The target is an outer membrane beta-barrel protein from a Pseudobdellovibrionaceae bacterium.

Target sequence: MKHLLLSALLVGSVFTVQAAHADDFGLEVGFRQQSGTLDATGVTAKSQSGYQLGVSGFFPFQGNLGLRSGFFYVNRPLAVDVDAGGGDAKISLTYFEVPLALAYKFEDYASVFGGVALSINLDKTYDGNGILKGQKVDDVKSPVLPLILGASFKFAPQMGTSVFFESFGGEAAKGLKDFKAVGANLVIYFE

Starting minibinder sequence: DPYERTLYKFIIFHYLGLRILKTMKLYKKVKDSDDDDNDDKAEKIKKKLFKDISKLFSFAANA

Here is the predicted structure of the unmutated complex.
Amino acid sequence: MKHLLLSALLVGSVFTVQAAHADDFGLEVGFRQQSGTLDATGVTAKSQSGYQLGVSGFFPFQGNLGLRSGFFYVNRPLAVDVDAGGGDAKISLTYFEVPLALAYKFEDYASVFGGVALSINLDKTYDGNGILKGQKVDDVKSPVLPLILGASFKFAPQMGTSVFFESFGGEAAKGLKDFKAVGANLVIYFE
Amino acid sequence: DPYERTLYKFIIFHYLGLRILKTMKLYKKVKDSDDDDNDDKAEKIKKKLFKDISKLFSFAANA
């Protein structure tokens, strides 16, 4: 419900604001391949496709150098398989995230960025079957501070892509750690 | 005065964004409640969330 509502609202708002734009801000929507580690015997964590959407902004402070920030709704799913069989599960942690990264623009069409993000947990879900039925996600950490590294490329007047890698080595929840992701977003600049 | 303008943009952008976070947390609190009026309260908060998001987008478009 919340992620679908937020997605529809962001898309609708982009339509209404396209007539008065600045190139430093953009709407981003995309996918991620999320991985992590489960600190338990007899089970294996498997990567899952997640998503993010939000608004990004560039705040120049010297020449081509500036700060990349924004507000993102981030879905971080992970699958769990019992090694011997008899059950599987899907864990999903959802966050409100504020990146704070140093960015460098190459011309007006490309940039690189690196830094940290403040990621605040909004929701957790667990759906398990078999011998994993009835388990839960305990002690969700909030906030967490992923490291992020990425680049963006503007391939049309109002459209681009961003790609990123992220990692945080601590716990996201009890027994759930070492979250990493690679992903890509479509960027629609407000212009 | 480009430094001062950038600082104002940064402050306003983050103020508007954090209001969205506050409203999202309020929505979750109401949806997790056992109150019989949850659907009505949640709908009011959803309208506020749309308004908060619209303000951030309007700012970004005019900055």

Every structure and every effect on binding described here is a computational prediction, not a measurement.

## Step 1: F13I and F57M

What is the expected effect on binding of the binder mutations F13I and F57M?

Result: They are expected to diminish binding greatly. In the starting design, our parent sequence, Phe13 on helix 1 lies against target Phe25, Val55, Phe59, Gly70 and Phe71, while Phe57 on helix 2 meets target Ser13, Leu27, Val55 and Phe190. The variant cannot be placed reliably on the target. Lost aromatic packing is a plausible cause, though neither mutation is isolated.

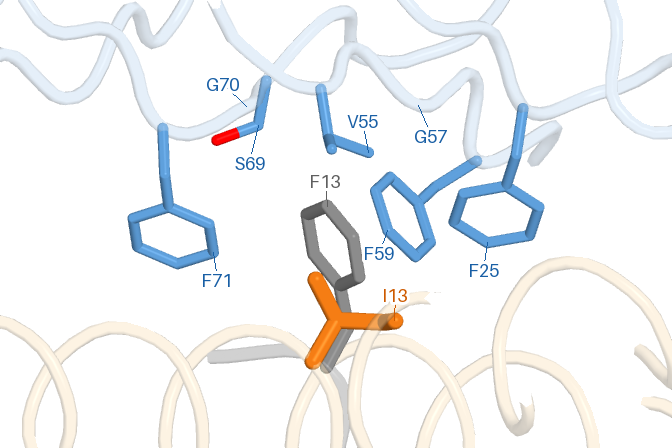
F13I laid onto the parent's pose beside target Phe25, Val55, Phe59 and Phe71, with the old side chain gray, the new one orange and target residues blue. Dashes in these pictures mark polar contacts in a single prediction; the text counts only contacts that most of the models share.

## Step 2: T6L and G17Y

Would T6L with G17Y, both on helix 1, be a gain or a loss?

Result: A large predicted loss. Binder Thr6 rests on target Phe59 and Pro60 and hydrogen-bonds to the latter's backbone, while binder Gly17 grazes target Phe71 and Phe96. No dependable pose emerges for the variant. Leucine lacks threonine's hydroxyl and tyrosine may crowd the interface, so either could be responsible.

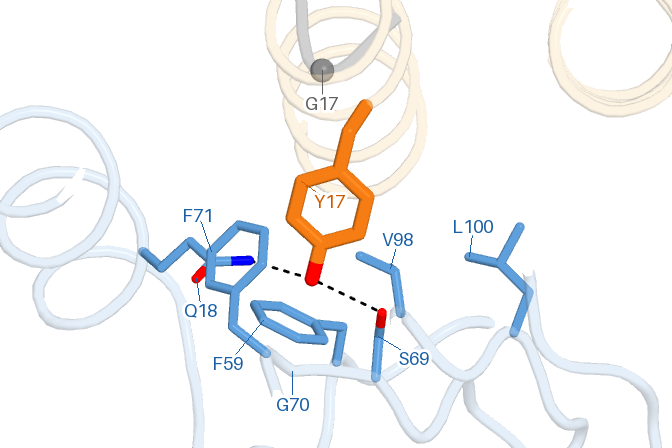
G17Y with target Phe59, Ser69, Phe71, Val98 and Leu100.

## Step 3: K46R and F59N

Do K46R and F59N, on helix 2, improve the binder's affinity?

Result: No, predicted affinity drops sharply. Binder position 46 has no lasting target contact with either side chain, and binder Phe59 loses its light touch on target Phe25 as asparagine. The pose moves: binder Lys9 reaches target Phe25, binder Ala63 leaves it, and binder Leu56 meets target Phe71. The sparse contacts at the mutated positions do not explain so large a drop.

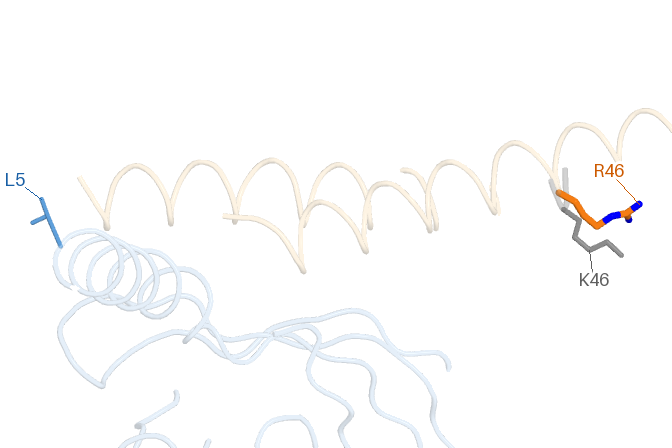
K46R with target Leu5.

## Step 4: K25L and K31R

In which direction, if any, does binding move with K25L and K31R on helix 1?

Result: Upward, as predicted binding improves. Binder Lys25 brushes target Ile120 and Leu122, and leucine extends that light contact to target Asn121. Binder position 31, previously without a stable partner, forms a salt bridge to target Asp123 as arginine, while binder Lys28 loses its own. Leucine may suit the nonpolar neighbours, or arginine may reach the carboxylate more easily, but the credit cannot be divided. Both mutations enter the parent sequence.

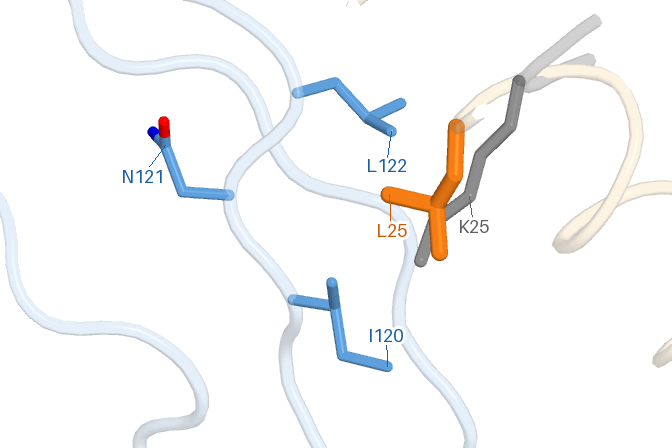
K25L with target Ile120, Asn121 and Leu122.

## Step 5: F59L and A60M

Were helix 2 to carry F59L and A60M, how would the binder fare?

Result: Likely worse than the parent sequence, by prediction. Binder Ala60 sits against target Phe25 and Phe190, and methionine adds target Val55, but binder position 59 no longer brushes target Phe25. On helix 1, binder Ile20, Leu21 and Met24 lose their respective contacts with target Phe96, Ile120 and Leu122, while binder Lys28 gains one with target Asp123. The losses may outweigh the gains.

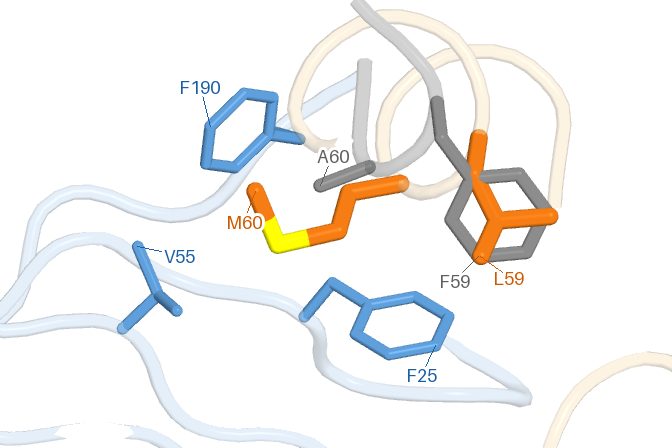
A60M and F59L with target Phe25, Val55 and Phe190.

## Step 6: F57R and A63Y

What effect should we expect from F57R with A63Y?

Result: Binding is expected to diminish greatly. Binder Phe57 covers target Leu27, Val55 and Phe190, of which arginine keeps only the last. The binder's terminal Ala63 touches target Phe25, whereas tyrosine finds no steady partner. The binder shifts and loses the same helix 1 contacts as in step 5. A charge on this nonpolar patch may be costly, although the tyrosine could also contribute.

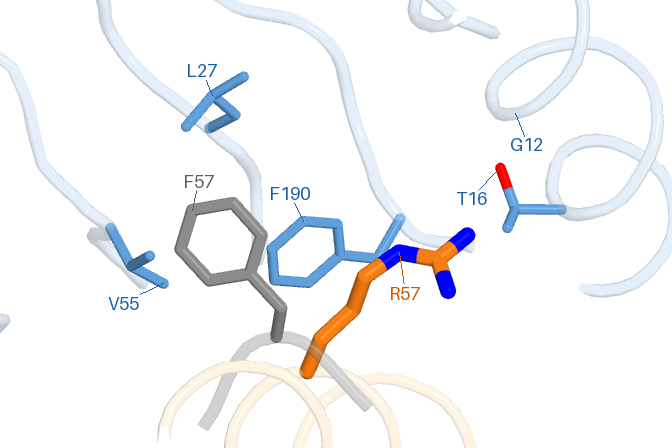
F57R with target Leu27, Val55 and Phe190.

## Step 7: A60K

Is A60K a gain or a loss for binding?

Result: A large loss is predicted. Like alanine, lysine contacts target Phe25 and Phe190, but the pose changes. Binder Phe57 comes off target Leu27 and Val55, and binder Ala63 comes off target Phe25. These oily surroundings probably accommodate the charged amine poorly.

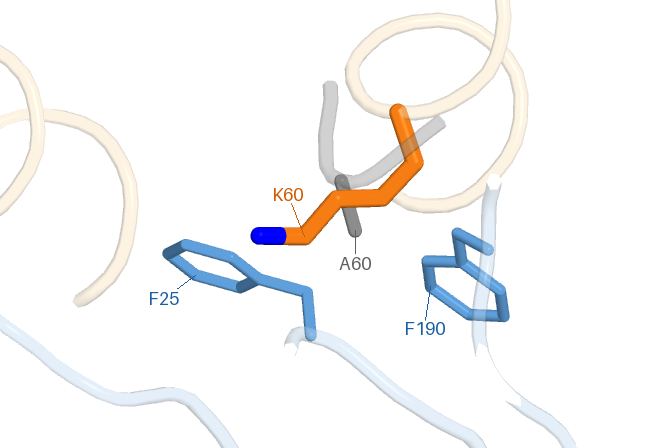
A60K with target Phe25 and Phe190, the old binder laid onto the new pose.

## Step 8: G17F and A61W

Does affinity improve with G17F and A61W?

Result: No, computed affinity falls steeply. In the parent sequence, Gly17 skims target Phe71 and Phe96, and Ala61 on helix 2 leans on target Phe190. With both enlarged, no trustworthy pose is found. As in step 2, a ring replaces Gly17, which suggests crowding there without proving it.

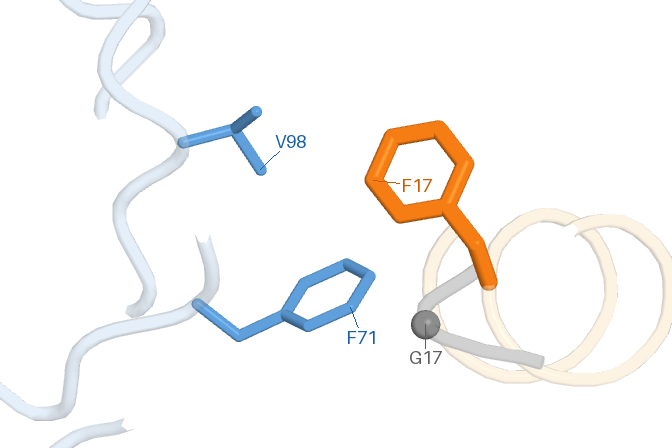
G17F with target Phe71 and Val98.

## Step 9: A60M

Which way, if at all, does binding move with A60M alone?

Result: Upward, with better binding predicted. Methionine keeps alanine's contacts with target Phe25 and Phe190 and also reaches target Val55. The gain comes even though binder Arg31 loses its salt bridge to target Asp123 and binder Leu56 leaves target Val55. A long, uncharged side chain seems to fill this site better than short alanine or charged lysine.

Step 5 starts from the same parent, so its decline points to F59L, at least in combination with methionine. A60M joins the parent sequence.

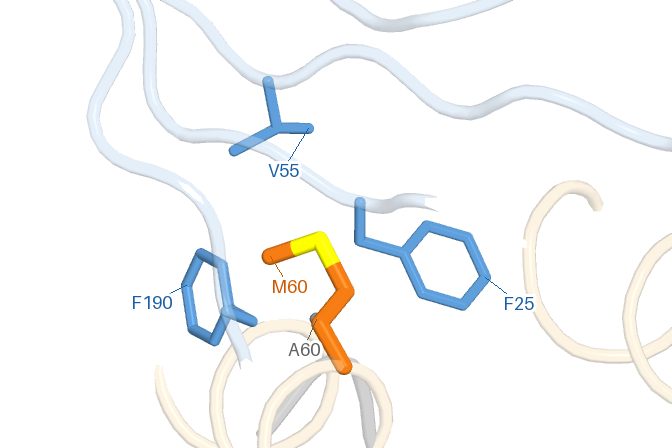
A60M with target Phe25, Val55 and Phe190, the old binder laid onto the new pose.

## Step 10: L7F

How would a binder carrying L7F on helix 1 fare?

Result: Likely on par with the parent sequence in predicted binding. Neither side chain holds a contact with the target, which may explain the tolerance. Elsewhere, binder Tyr3 gains contact with target Pro60 and a hydrogen bond to the backbone of target Gly63, while binder His14 slips off target Phe59. The mutation is not kept.

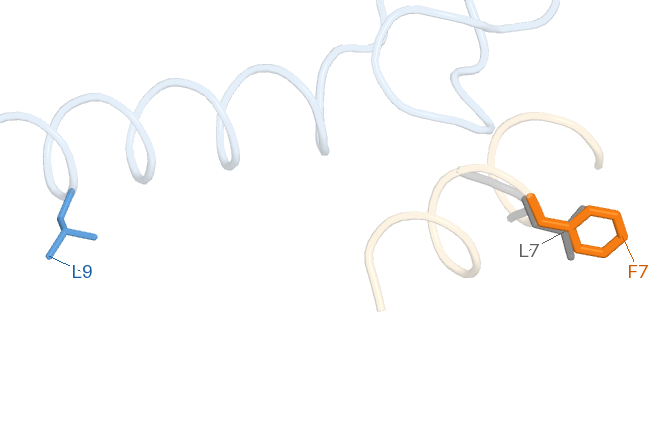
L7F with target Leu9.

## Step 11: G17W

What is G17W expected to do to binding?

Result: It is expected to weaken binding severely. Binder Gly17 only just reaches target Phe71 and Phe96, and with tryptophan the binder has no reliable placement. Here the mutation stands alone. The likely lesson is that helix 1 passes too close to the target's strands to admit a large side chain, so a light contact need not mean spare room.

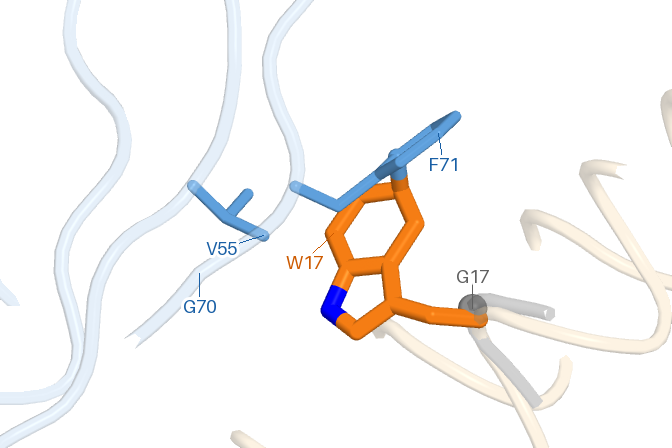
G17W with target Val55, Gly70 and Phe71.

## Step 12: P2H and F57L

Would P2H with F57L count as a gain or a loss?

Result: Neither one, according to the prediction. Binder position 2 has no regular target contact before or after. At binder position 57, leucine trades target Leu27, Val55 and Phe190 for target Gly12 and Thr16, and binder Arg31 regains its salt bridge to target Asp123. The ring therefore appears dispensable, at least with binder Met60 present. The parent sequence stays as it is.

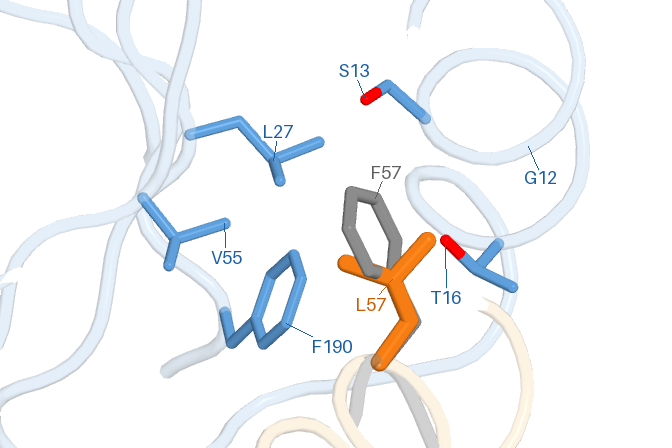
F57L with target Gly12, Thr16, Leu27, Val55 and Phe190, the old binder laid onto the new pose.

## Step 13: Y3N and L7I

Do Y3N and L7I raise affinity?

Result: No, modelled affinity is about steady. Binder Tyr3, near the start of helix 1, lies against target Phe61, which asparagine only grazes. Binder position 7 still has no lasting contact. The tyrosine's packing seems to contribute little, and neither mutation is retained.

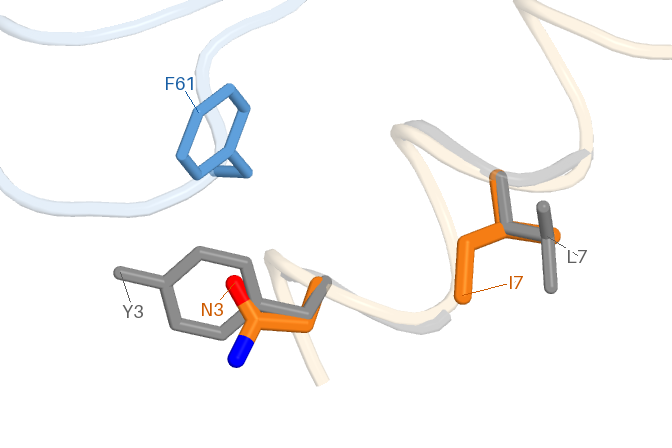
Y3N and L7I with target Phe61, the old binder laid onto the new pose.

## Step 14: A61I

For A61I, what is the direction of any change in binding?

Result: No clear change is predicted. Binder Ala61 now only brushes target Phe190 and Glu191, and isoleucine brushes just the former. The larger side chain adds no real packing, which fits the outcome, and the parent sequence keeps alanine.

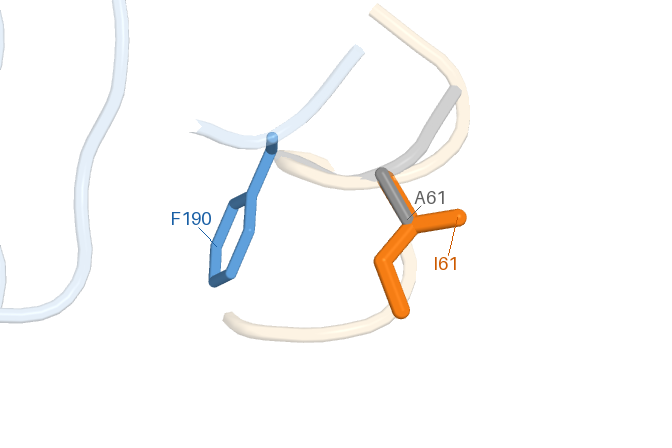
A61I with target Phe190.

## Step 15: Y3K and M24Q

Were the binder to carry Y3K and M24Q, how would it compare?

Result: It is predicted to be about level with the parent sequence. Lysine at binder position 3 reduces the contact with target Phe61 to a light touch. Binder Met24 on helix 1 spans target Phe96 and Leu122, and glutamine keeps only the latter. Both positions appear to tolerate polar side chains, but neither mutation is carried forward.

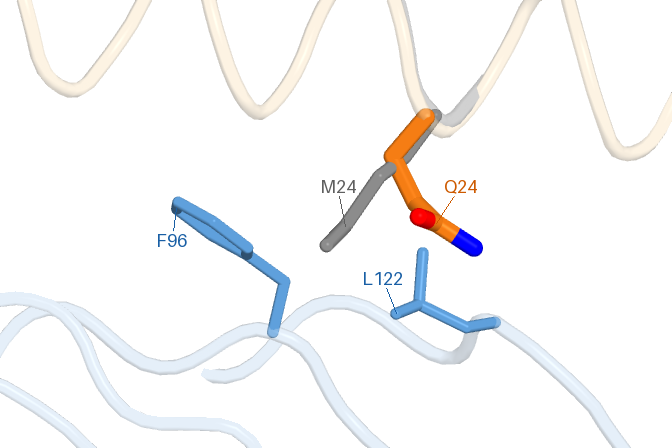
M24Q with target Phe96 and Leu122.

## Step 16: F10Y and G17S

What is the expected effect of F10Y with G17S?

Result: Much weaker binding is expected. Binder Phe10 on helix 1 nestles against target Phe59 and Leu67, and binder Gly17 skims target Phe71 and Phe96. The variant yields no credible pose. Each mutation adds a hydroxyl in largely nonpolar surroundings, where it could crowd its neighbours or lack a hydrogen-bond partner, and either could be the cause.

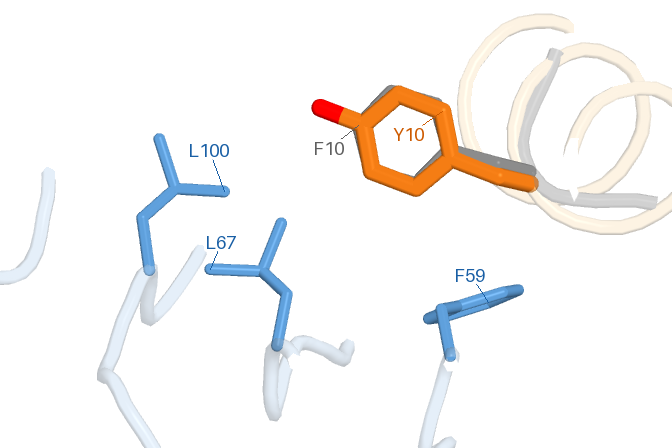
F10Y laid onto the parent's pose, with target Phe59, Leu67 and Leu100.

## Step 17: Y3S and G17W

Is Y3S with G17W a gain or a loss?

Result: A large computed loss. In the parent sequence, Tyr3 rests on target Phe61 and Gly17 lies near target Phe71 and Phe96, but the variant's placement is too uncertain to assign contacts. G17W probably accounts for this, since it does the same alone and other replacements of binder Tyr3 are tolerated.

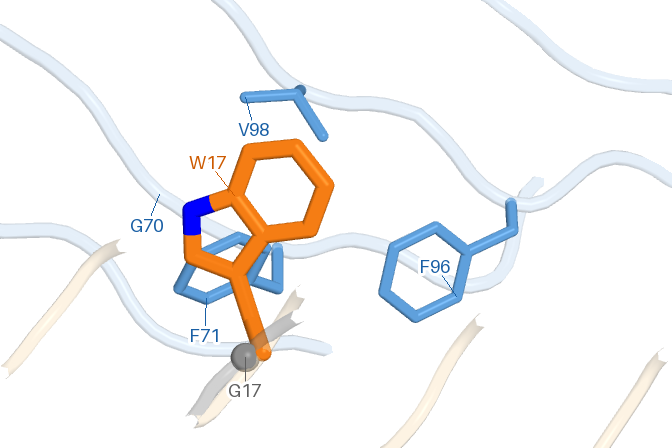
G17W laid onto the parent's pose, with target Gly70, Phe71, Phe96 and Val98.

## What the target wants

The best design carries K25L, K31R and A60M. It is predicted to bind better than the starting design, and its interface is modelled with confidence.

Final sequence: DPYERTLYKFIIFHYLGLRILKTMLLYKKVRDSDDDDNDDKAEKIKKKLFKDISKLFSFMANA

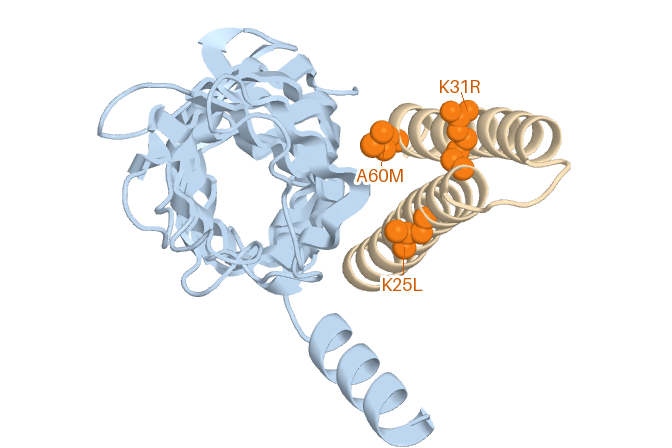
The whole final complex, with the target pale blue, the binder pale orange and the side chains changed by K25L, K31R and A60M as orange spheres.

The predictions favor a mostly nonpolar binder face laid across the target's strands. On helix 1, Phe10 covers target Phe59 and Leu67, Phe13 reaches target Phe25, Val55, Phe59 and Phe71, and His14 hydrogen-bonds to target Ser69. Binder Thr6 sits by target Pro60, and binder Ile20 and Leu21 meet target Phe96. None of these binder residues is mutated alone, so the case for keeping them rests mainly on their contacts. Binder Leu25 and Arg31 are favored as a pair, although the arginine's salt bridge is absent from the final model.

On helix 2, the predictions favor methionine at position 60, against target Phe25, Val55 and Phe190, and a hydrophobic residue at 57, where phenylalanine or leucine serves. They also favor retaining the binder's Phe59, for reasons its slight contact does not explain. Binder positions 2, 3, 7, 24 and 61 accept the changes made in steps 10 and 12 to 15 without predicted benefit.

The predictions argue against lysine at binder position 60 and, less certainly, arginine at 57. Above all, they favor leaving glycine at binder position 17: every variant that replaces it fares far worse, although only tryptophan is tested alone.